Scientist: A binder for this site has to cover helices where greasy side chains sit right beside charged ones. How can it bury the first kind and still satisfy the second? The target is an HTH gntR-type domain-containing protein from Rhodobacterales.

Its sequence is: MLRGRGRLPLPISTPKPQDATQKVADALALAIHEHRLPPRTKLGEDEIGEIYNVSRTVVRAALQSLAHVQLVEIQRNKGAFVASPTPREAREVFEARSLLEPHTARSAASRATPRDIEILKDHIAQEHLALDARDNGRALNLSGRFHIELARISDQDTIGQFIETLIARSSLVIALYCRRENALCESHAHHALVQSIADGDE

The starting minibinder is: MNALARALEAFLEADRDLDEFEDSGDDDEEERRRLIARFVLAAGRFQLELDLEILRAFEFTEENGGDVSDEEVLEYLDQ

This is the structural model for those sequences.
């Protein structure tokens, strides 16, 4: 059930208007990125419409929007599901990231302001605090946002849109792995970074 | 030393050097720009290598039918 165990976030009021389709899509994307909706979870249109008090047409549009960024897979005659990459698809996503992200990092390096540095350092710190708190879903969402922030700083709209799609797909790969406890937190590199932050060397 | 370990070392060095420059009160804008660029490049590389480490763990687990311990995964990653 999508409602149980806090699987879907409750809407949060904002001061600016947001159409109902975008609101539902954003809520579902956040739940997927934070692993509240695991890969292969069925996304029932009626259930989502009830939770968010919106029509099936709005839910359907939101699910199509998520399918375009490959967070959702629409299966003919079976409905919509949280996407589940194969190992081959996962490798291909990371190969694409390895081609694009060094470019955006170089461009961001030439454009970054002191404010951008503050934002990047905060993302890294918040990611590691989430890992220390065992909030792996939040940590992975923050990791993905770090790469998207680099693309934003790079001022490369077309490349940035590809990176957002690739980050969404690699987040699903990470979700499949993170059902196994502690592998990331136990890496030597991860422990060293956490210790450096705790010592205040940064 | 593997790619993740090298990326971490480079990131920690870049972060330390930028922090020391900022703490020094030095107003050399060319040096500030160089240290910022070095930090952004090192941070980007480190975060990508961290995600690649997870990919390696995922692939290893899937190739072994999902029946591997966390200890076995960590041993593999250290190779």
């Amino acid at each position: 059930m999508l409602r149980g165990r806090g699987r879907l976030p409750l809407p949060i009021s904002t001061p600016k208007p947001q159409d109902a389709t975008q609101k539902v899509a954003d809520a579902l994307a956040l739940a997927i990125h934070e692993h509240r909706l695991p890969p292969r979870t069925k996304l029932g249109e009626d259930e989502i419409g009830e939770i968010y008090n919106v029509s099936r047409t709005v839910v359907r549009a939101a699910l199509q929007s998520l399918a375009h960024v490959q967070l959702v897979e629409i299966q003919r005659n079976k409905g919509a599901f949280v996407a589940s990459p194969t190992p081959r698809e996962a490798r291909e996503v990371f190969e694409a990231r390895s081609l694009l992200e060094p470019h955006t990092a170089r461009s961001a390096a030439s454009r970054a302001t002191p404010r951008d540095i503050e934002i990047l350092k905060d993302h890294i710190a918040q990611e590691h605090l989430a890992l220390d708190a065992r909030d792996n879903g939040r940590a992975l969402n923050l990791s993905g946002r770090f790469h998207i922030e680099l693309a934003r700083i790079s001022d490369q709209d077309t490349i940035g849109q590809f990176i957002e799609t690739l980050i969404a797909r690699s987040s699903l790969v990470i979700a499949l792995y993170c059902r196994r406890e502690n592998a990331l937190c136990e890496s030597h590199a991860h422990h060293a970074l956490v210790q450096s932050i705790a010592d205040g060397d940064e | 030393m593997n790619a993740l370990a090298r990326a971490l070392e480079a990131f920690l060095e870049a972060d330390r050097d930028l922090d020391e420059f900022e703490d020094s009160g030095d107003d050399d804008e060319e040096e500030r720009r160089r240290l910022i660029a070095r930090f952004v490049l090192a941070a980007g590389r480190f975060q990508l290598e961290l995600d690649l480490e997870i990919l390696r763990a995922f692939e290893f687990t899937e190739e072994n039918g999902g029946d591997v311990s966390d200890e076995e995964v960590l041993e593999y990653l250290d190779q």

Colleague: The binder lays its second helix along that surface, with its first helix alongside. All the structures and outcomes here are model predictions, untested by experiment.

Scientist: The first round changes binder leucine 8 to arginine. The leucine rests on target Ala189. Is it true that the variant binds more poorly?

Colleague: No, predicted binding is comparable, so the baseline, our best design so far, stays. Arg8 finds no steady partner, while binder Gln47 gains a hydrogen bond to target Ser143. The leucine's contact looks dispensable.

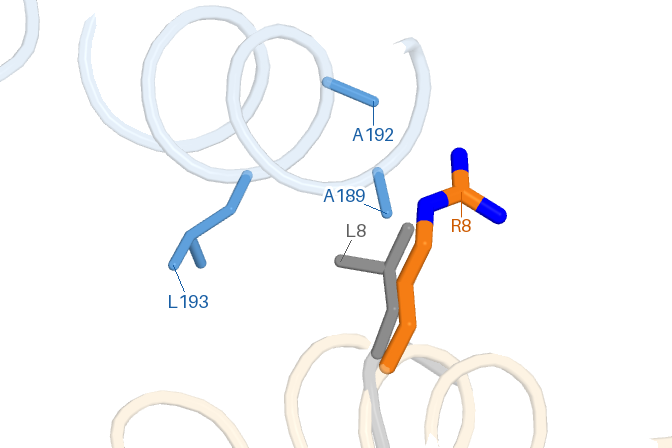
Leucine 8 to arginine near target Ala189, Ala192 and Leu193, with the old side chain gray, the new one orange and target residues blue. Throughout, dashed lines are the polar contacts of just the one model drawn; the text follows the consensus of the predictions, so the two can differ.

Scientist: Next come aspartate 19 to glutamate and threonine 61 to isoleucine. The aspartate pairs with target Lys121, and the threonine grazes target Tyr177 and Arg180. Would the grip loosen?

Colleague: Yes, sharply in the model, so neither is kept. Glu19 loses the salt bridge, Ile61 meets target Glu181, and binder Leu55 and Ala57 each lose a contact. Either change could be responsible.

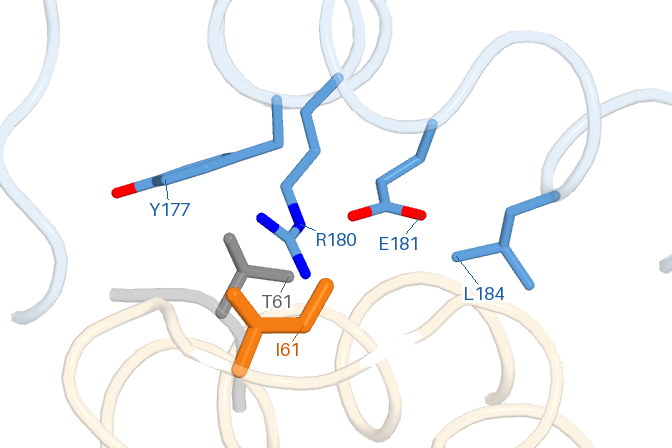
Threonine 61 to isoleucine, with target Tyr177, Arg180 and Glu181.

Scientist: What is the expected effect of alanine 57 to tyrosine? The alanine sits against target Tyr177.

Colleague: It is expected to diminish binding, and is dropped. Tyr57 reaches target Cys185, but binder Gln47 loses its hydrogen bond to target Glu127. The large ring may nudge the helix out of place.

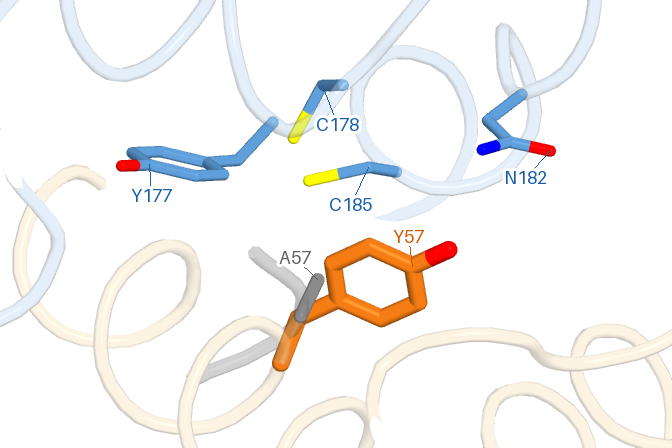
Alanine 57 to tyrosine, with target Tyr177 and Cys185.

Scientist: Characterise leucine 41 to phenylalanine together with leucine 48 to methionine. Leu41 covers target Ala105, Arg106 and Ala109, while Leu48 lies against target Arg97 and Glu101.

Colleague: Predicted binding is severely impaired, and both are discarded. The model cannot place the binder reliably, so there are no new contacts to explain it.

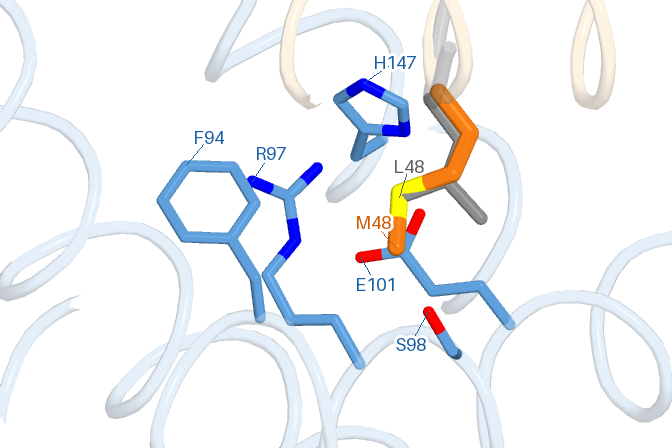
Leucine 48 to methionine, with target Phe94, Arg97 and Glu101.

Scientist: Glu59 forms a salt bridge with target Arg91, and Glu62 touches target Pro87. Does glutamate 59 to valine, with glutamate 62 to aspartate, outperform the baseline?

Colleague: No, they are predicted to perform alike, and the baseline holds. The binder shifts, Val59 brushes target Val173 and Tyr177, and Asp62 has no lasting contact. That salt bridge seems optional.

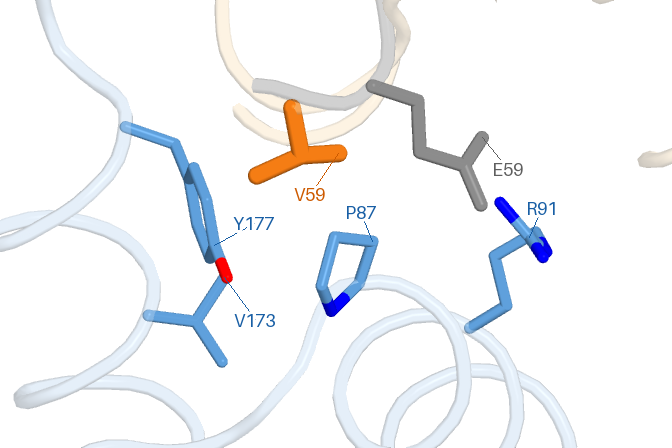
Glutamate 59 to valine, with target Arg91, Val173 and Tyr177.

Scientist: Do leucine 4 to serine and leucine 55 to methionine favour binding? Leu4 touches target Ala189, and Leu55 nestles among target Ala90, Arg91 and Phe94.

Colleague: They strongly disfavour it in the prediction, so we leave both behind. No trustworthy arrangement emerges. Serine gives up nonpolar surface and methionine adds flexibility, but their effects cannot be separated.

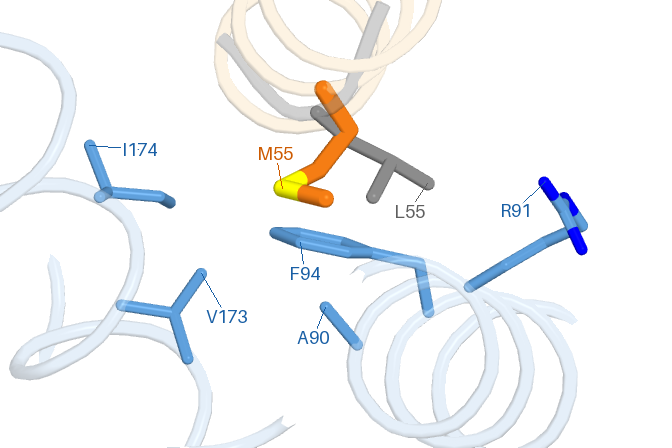
Leucine 55 to methionine, with target Ala90, Arg91 and Phe94.

Scientist: Now leucine 50 to glutamine, where the leucine only skims target Glu127. Is binding poorer?

Colleague: No, it is predicted to be stronger, and this becomes the baseline. Gln50 lightly touches target Glu127 and Ala189, which explains little. A polar amide plausibly suits the neighbouring carboxylate better than a hydrocarbon does.

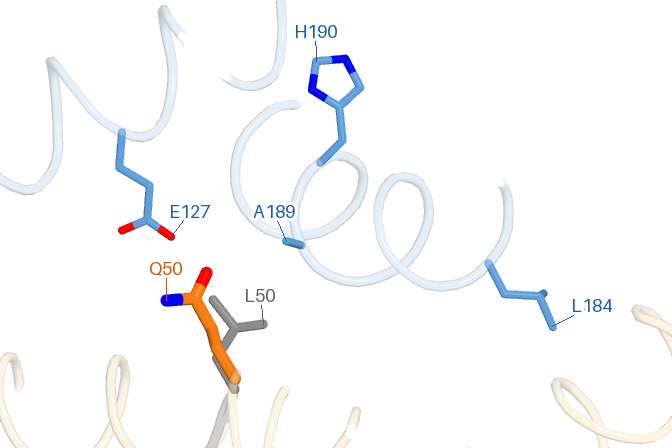
Leucine 50 to glutamine, with target Glu127 and Ala189.

Scientist: Gly66, in a binder loop, just reaches target Arg180. Would glycine 66 to tryptophan cost any grip?

Colleague: No, the modelled grip stays about the same, and glycine remains. Trp66 leans on target Tyr177, but binder Ile54 loses that partner and binder Glu62 loses a salt bridge to target Arg180. Gain and losses may cancel.

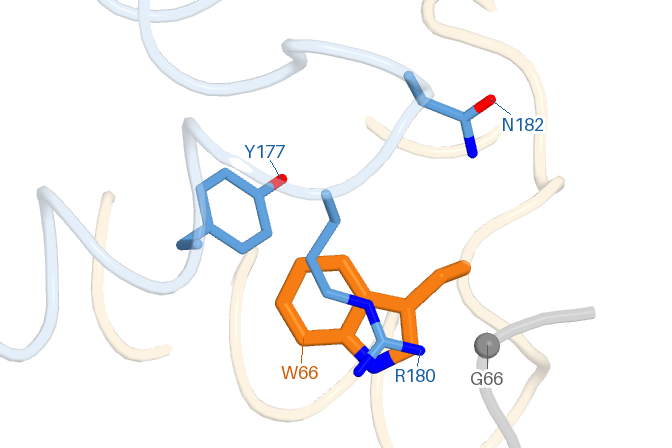
Glycine 66 to tryptophan, with target Tyr177 and Arg180.

Scientist: What should we expect from phenylalanine 39 to tyrosine with leucine 41 to histidine? Phe39 lies on target Ile117 and Lys121, and Leu41 on target Ala105, Arg106 and Ala109.

Colleague: Weaker predicted binding, so neither carries forward. Tyr39 keeps its partners, whereas His41 hardly reaches its own. I suspect position 41, since both rounds with a ring there fare badly, though each includes another change.

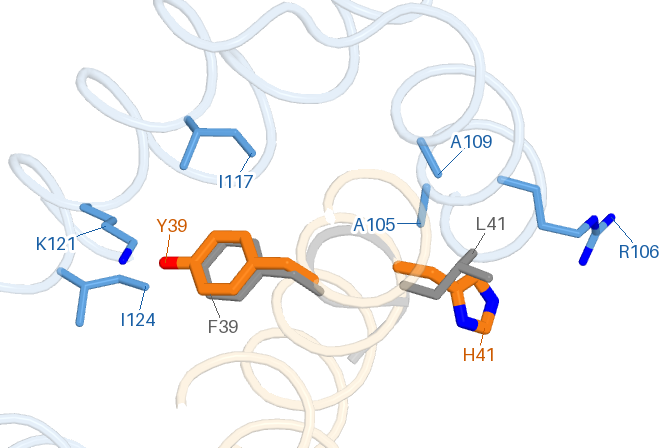
Leucine 41 to histidine and phenylalanine 39 to tyrosine, with target Ala105, Arg106, Ala109, Ile117 and Lys121.

Scientist: How would you characterise leucine 48 to phenylalanine with leucine 77 to glutamine? Leu48 now touches target Arg97, and Leu77 has no regular partner.

Colleague: Computed binding is essentially unchanged, and so is the baseline. Phe48 spreads over target Phe94, Arg97 and Ser98, while Gln77 stays unengaged. Binder Leu52 loses target Phe94, so the ring may simply replace its neighbour's contact.

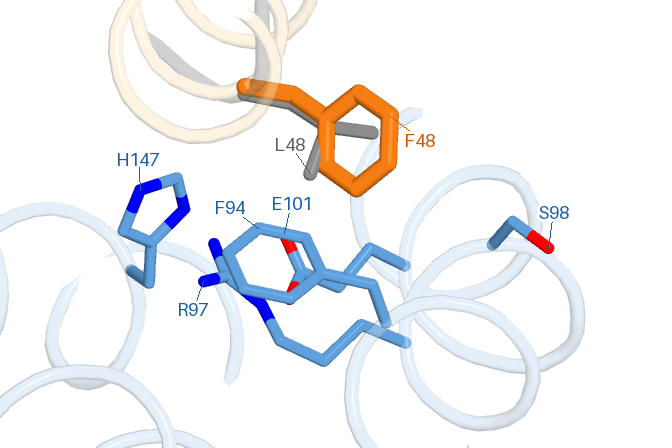
Leucine 48 to phenylalanine, with target Phe94, Arg97 and Ser98.

Scientist: Gln50 brushes target Glu127 and Ala189. Does glutamine 50 to glutamate beat the baseline?

Colleague: No, the two are predicted to be level, and glutamine stays. Glu50 hydrogen bonds to target His128 but brings its negative charge near target Glu127. Attraction may offset repulsion.

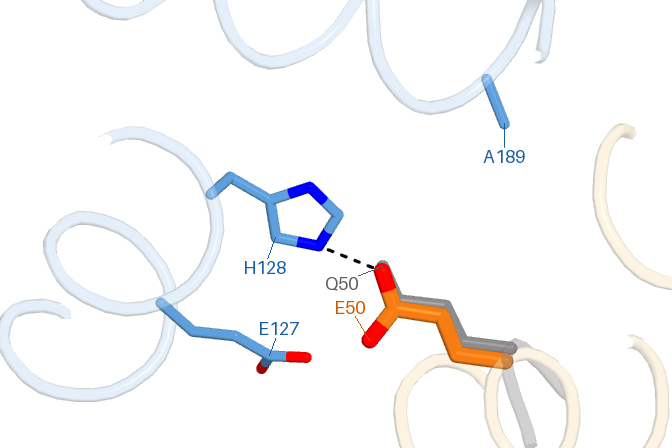
Glutamine 50 to glutamate, with target Glu127 and His128.

Scientist: Take phenylalanine 11 to tyrosine with leucine 55 to tyrosine. Phe11 contacts target Ile124, and Leu55 contacts target Ala90, Arg91 and Phe94. Favourable or unfavourable?

Colleague: The pair is predicted to favour binding, and both enter the baseline. Each tyrosine keeps the same partners. Binder Leu48 regains target Glu101, while binder Glu59 and Glu62 lose salt bridges. A broad ring may fit well between the target's arginine and phenylalanine, but neither change can take the credit alone.

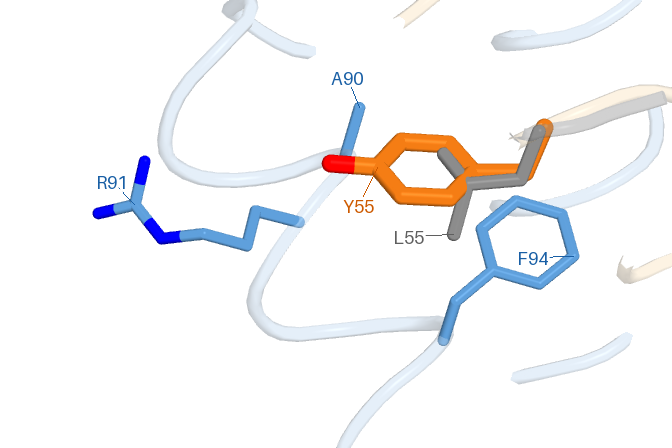
Leucine 55 to tyrosine, with target Ala90, Arg91 and Phe94.

Scientist: Asp19 still forms its salt bridge with target Lys121. Does aspartate 19 to asparagine bind more poorly?

Colleague: No, the prediction is comparable, and aspartate is retained. Asn19 hydrogen bonds to the same lysine. Since the longer glutamate loses that contact, reach may matter more than charge.

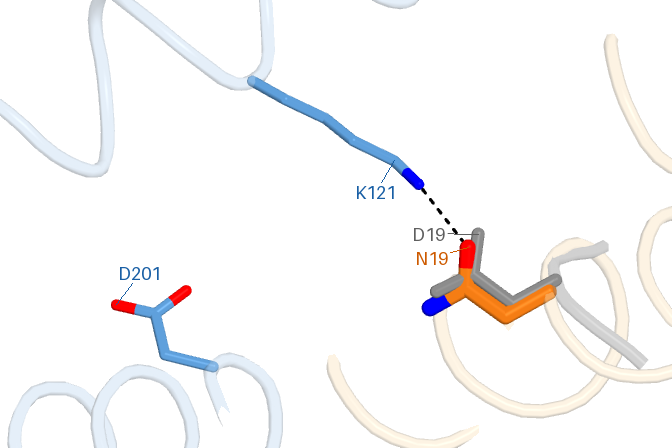
Aspartate 19 to asparagine, with target Lys121 and Asp201.

Scientist: Glu22 makes no consistent contact with the target. Would glutamate 22 to leucine loosen the grip?

Colleague: No, the predicted grip is much the same, so we keep the baseline. Leu22 also stays clear, which probably explains it. Elsewhere, binder Glu62 recovers its bridge to target Arg180 and binder Phe58 leaves target Pro87.

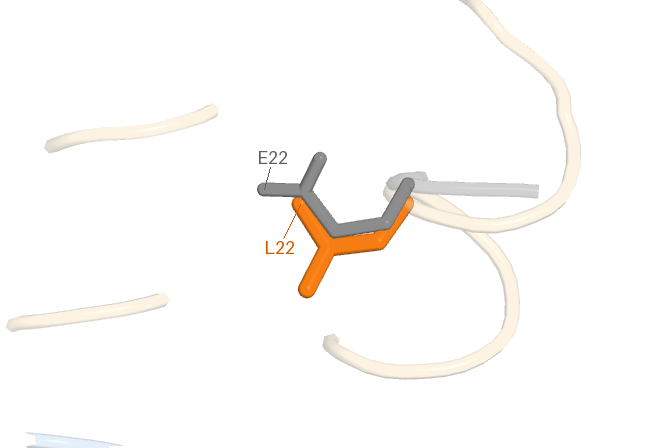
Glutamate 22 to leucine, with no target residue close enough to draw.

Scientist: And the expected effect of glutamine 47 to alanine? The glutamine lies against target Ile124 and Phe146 and hydrogen bonds to target Glu127.

Colleague: Little or none on predicted binding, and the baseline stands. Ala47 keeps only target Phe146, and binder Gln50 loses a hydrogen bond it makes to target His128 in the current baseline. The contacts don't explain this tolerance.

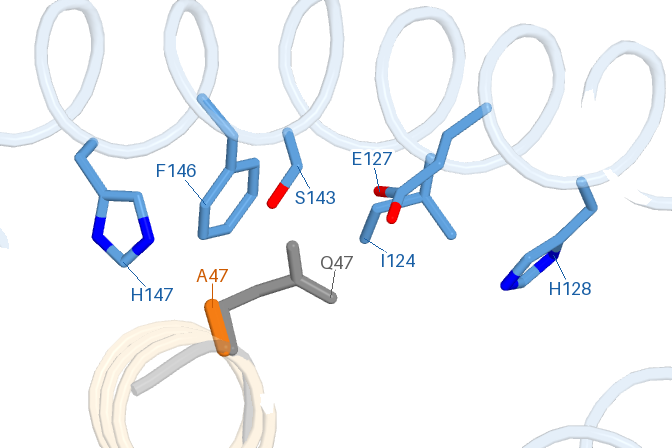
Glutamine 47 to alanine, with target Ile124, Glu127 and Phe146.

Scientist: Characterise alanine 5 to serine. The alanine has no stable contact with the target.

Colleague: Modelled binding is about the same, so it is not adopted. Ser5 finds no partner either, and presumably adds nothing to the interface.

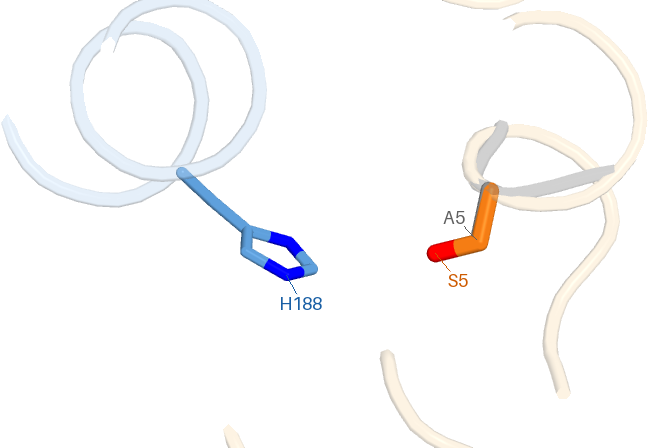
Alanine 5 to serine, with target His188.

Scientist: Which design comes out best overall?

Colleague: The one with Tyr11, Gln50 and Tyr55, which is predicted to bind better than the start through a confidently modelled interface.

Its sequence is: MNALARALEAYLEADRDLDEFEDSGDDDEEERRRLIARFVLAAGRFQLEQDLEIYRAFEFTEENGGDVSDEEVLEYLDQ

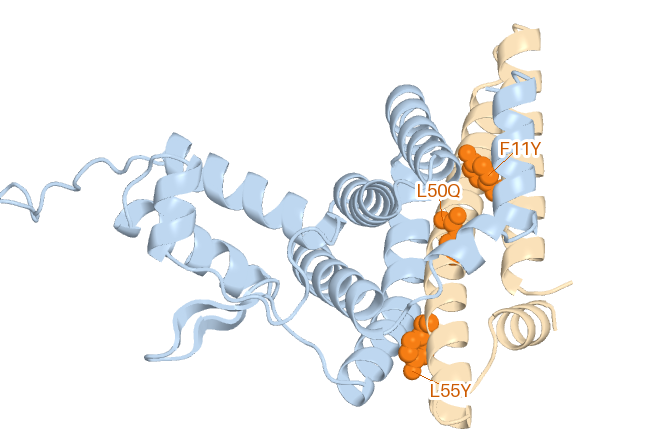
The final complex, with the target pale blue, the binder pale orange and the changed side chains as orange spheres.

Scientist: So what does this target want from a binder?

Colleague: The predictions favour a largely nonpolar face on the second helix. Binder Ile36, Val40 and Leu41 cover the patch around target Ala109 and Ala112, Phe39 lies on target Ile117, and Ile54 and Phe58 meet the region around target Ile174 and Tyr177. They also favour tyrosines at binder positions 11 and 55 as a pair, against target Ile124 and Phe94 respectively.

Polar groups belong where the target offers partners. Binder Gln50 ends up hydrogen bonding to target Glu127 and His128, Asp51 pairs with target Arg97, and a short aspartate or asparagine at position 19 reaches target Lys121.

The predictions argue against a bulky ring at binder position 57 and a return to leucine at 50. Less certainly, they warn against rings at 41, and against pairing Ser4 with Met55 or Glu19 with Ile61. Extra contacts alone do not ensure better predicted binding, since a new one often comes at the cost of another.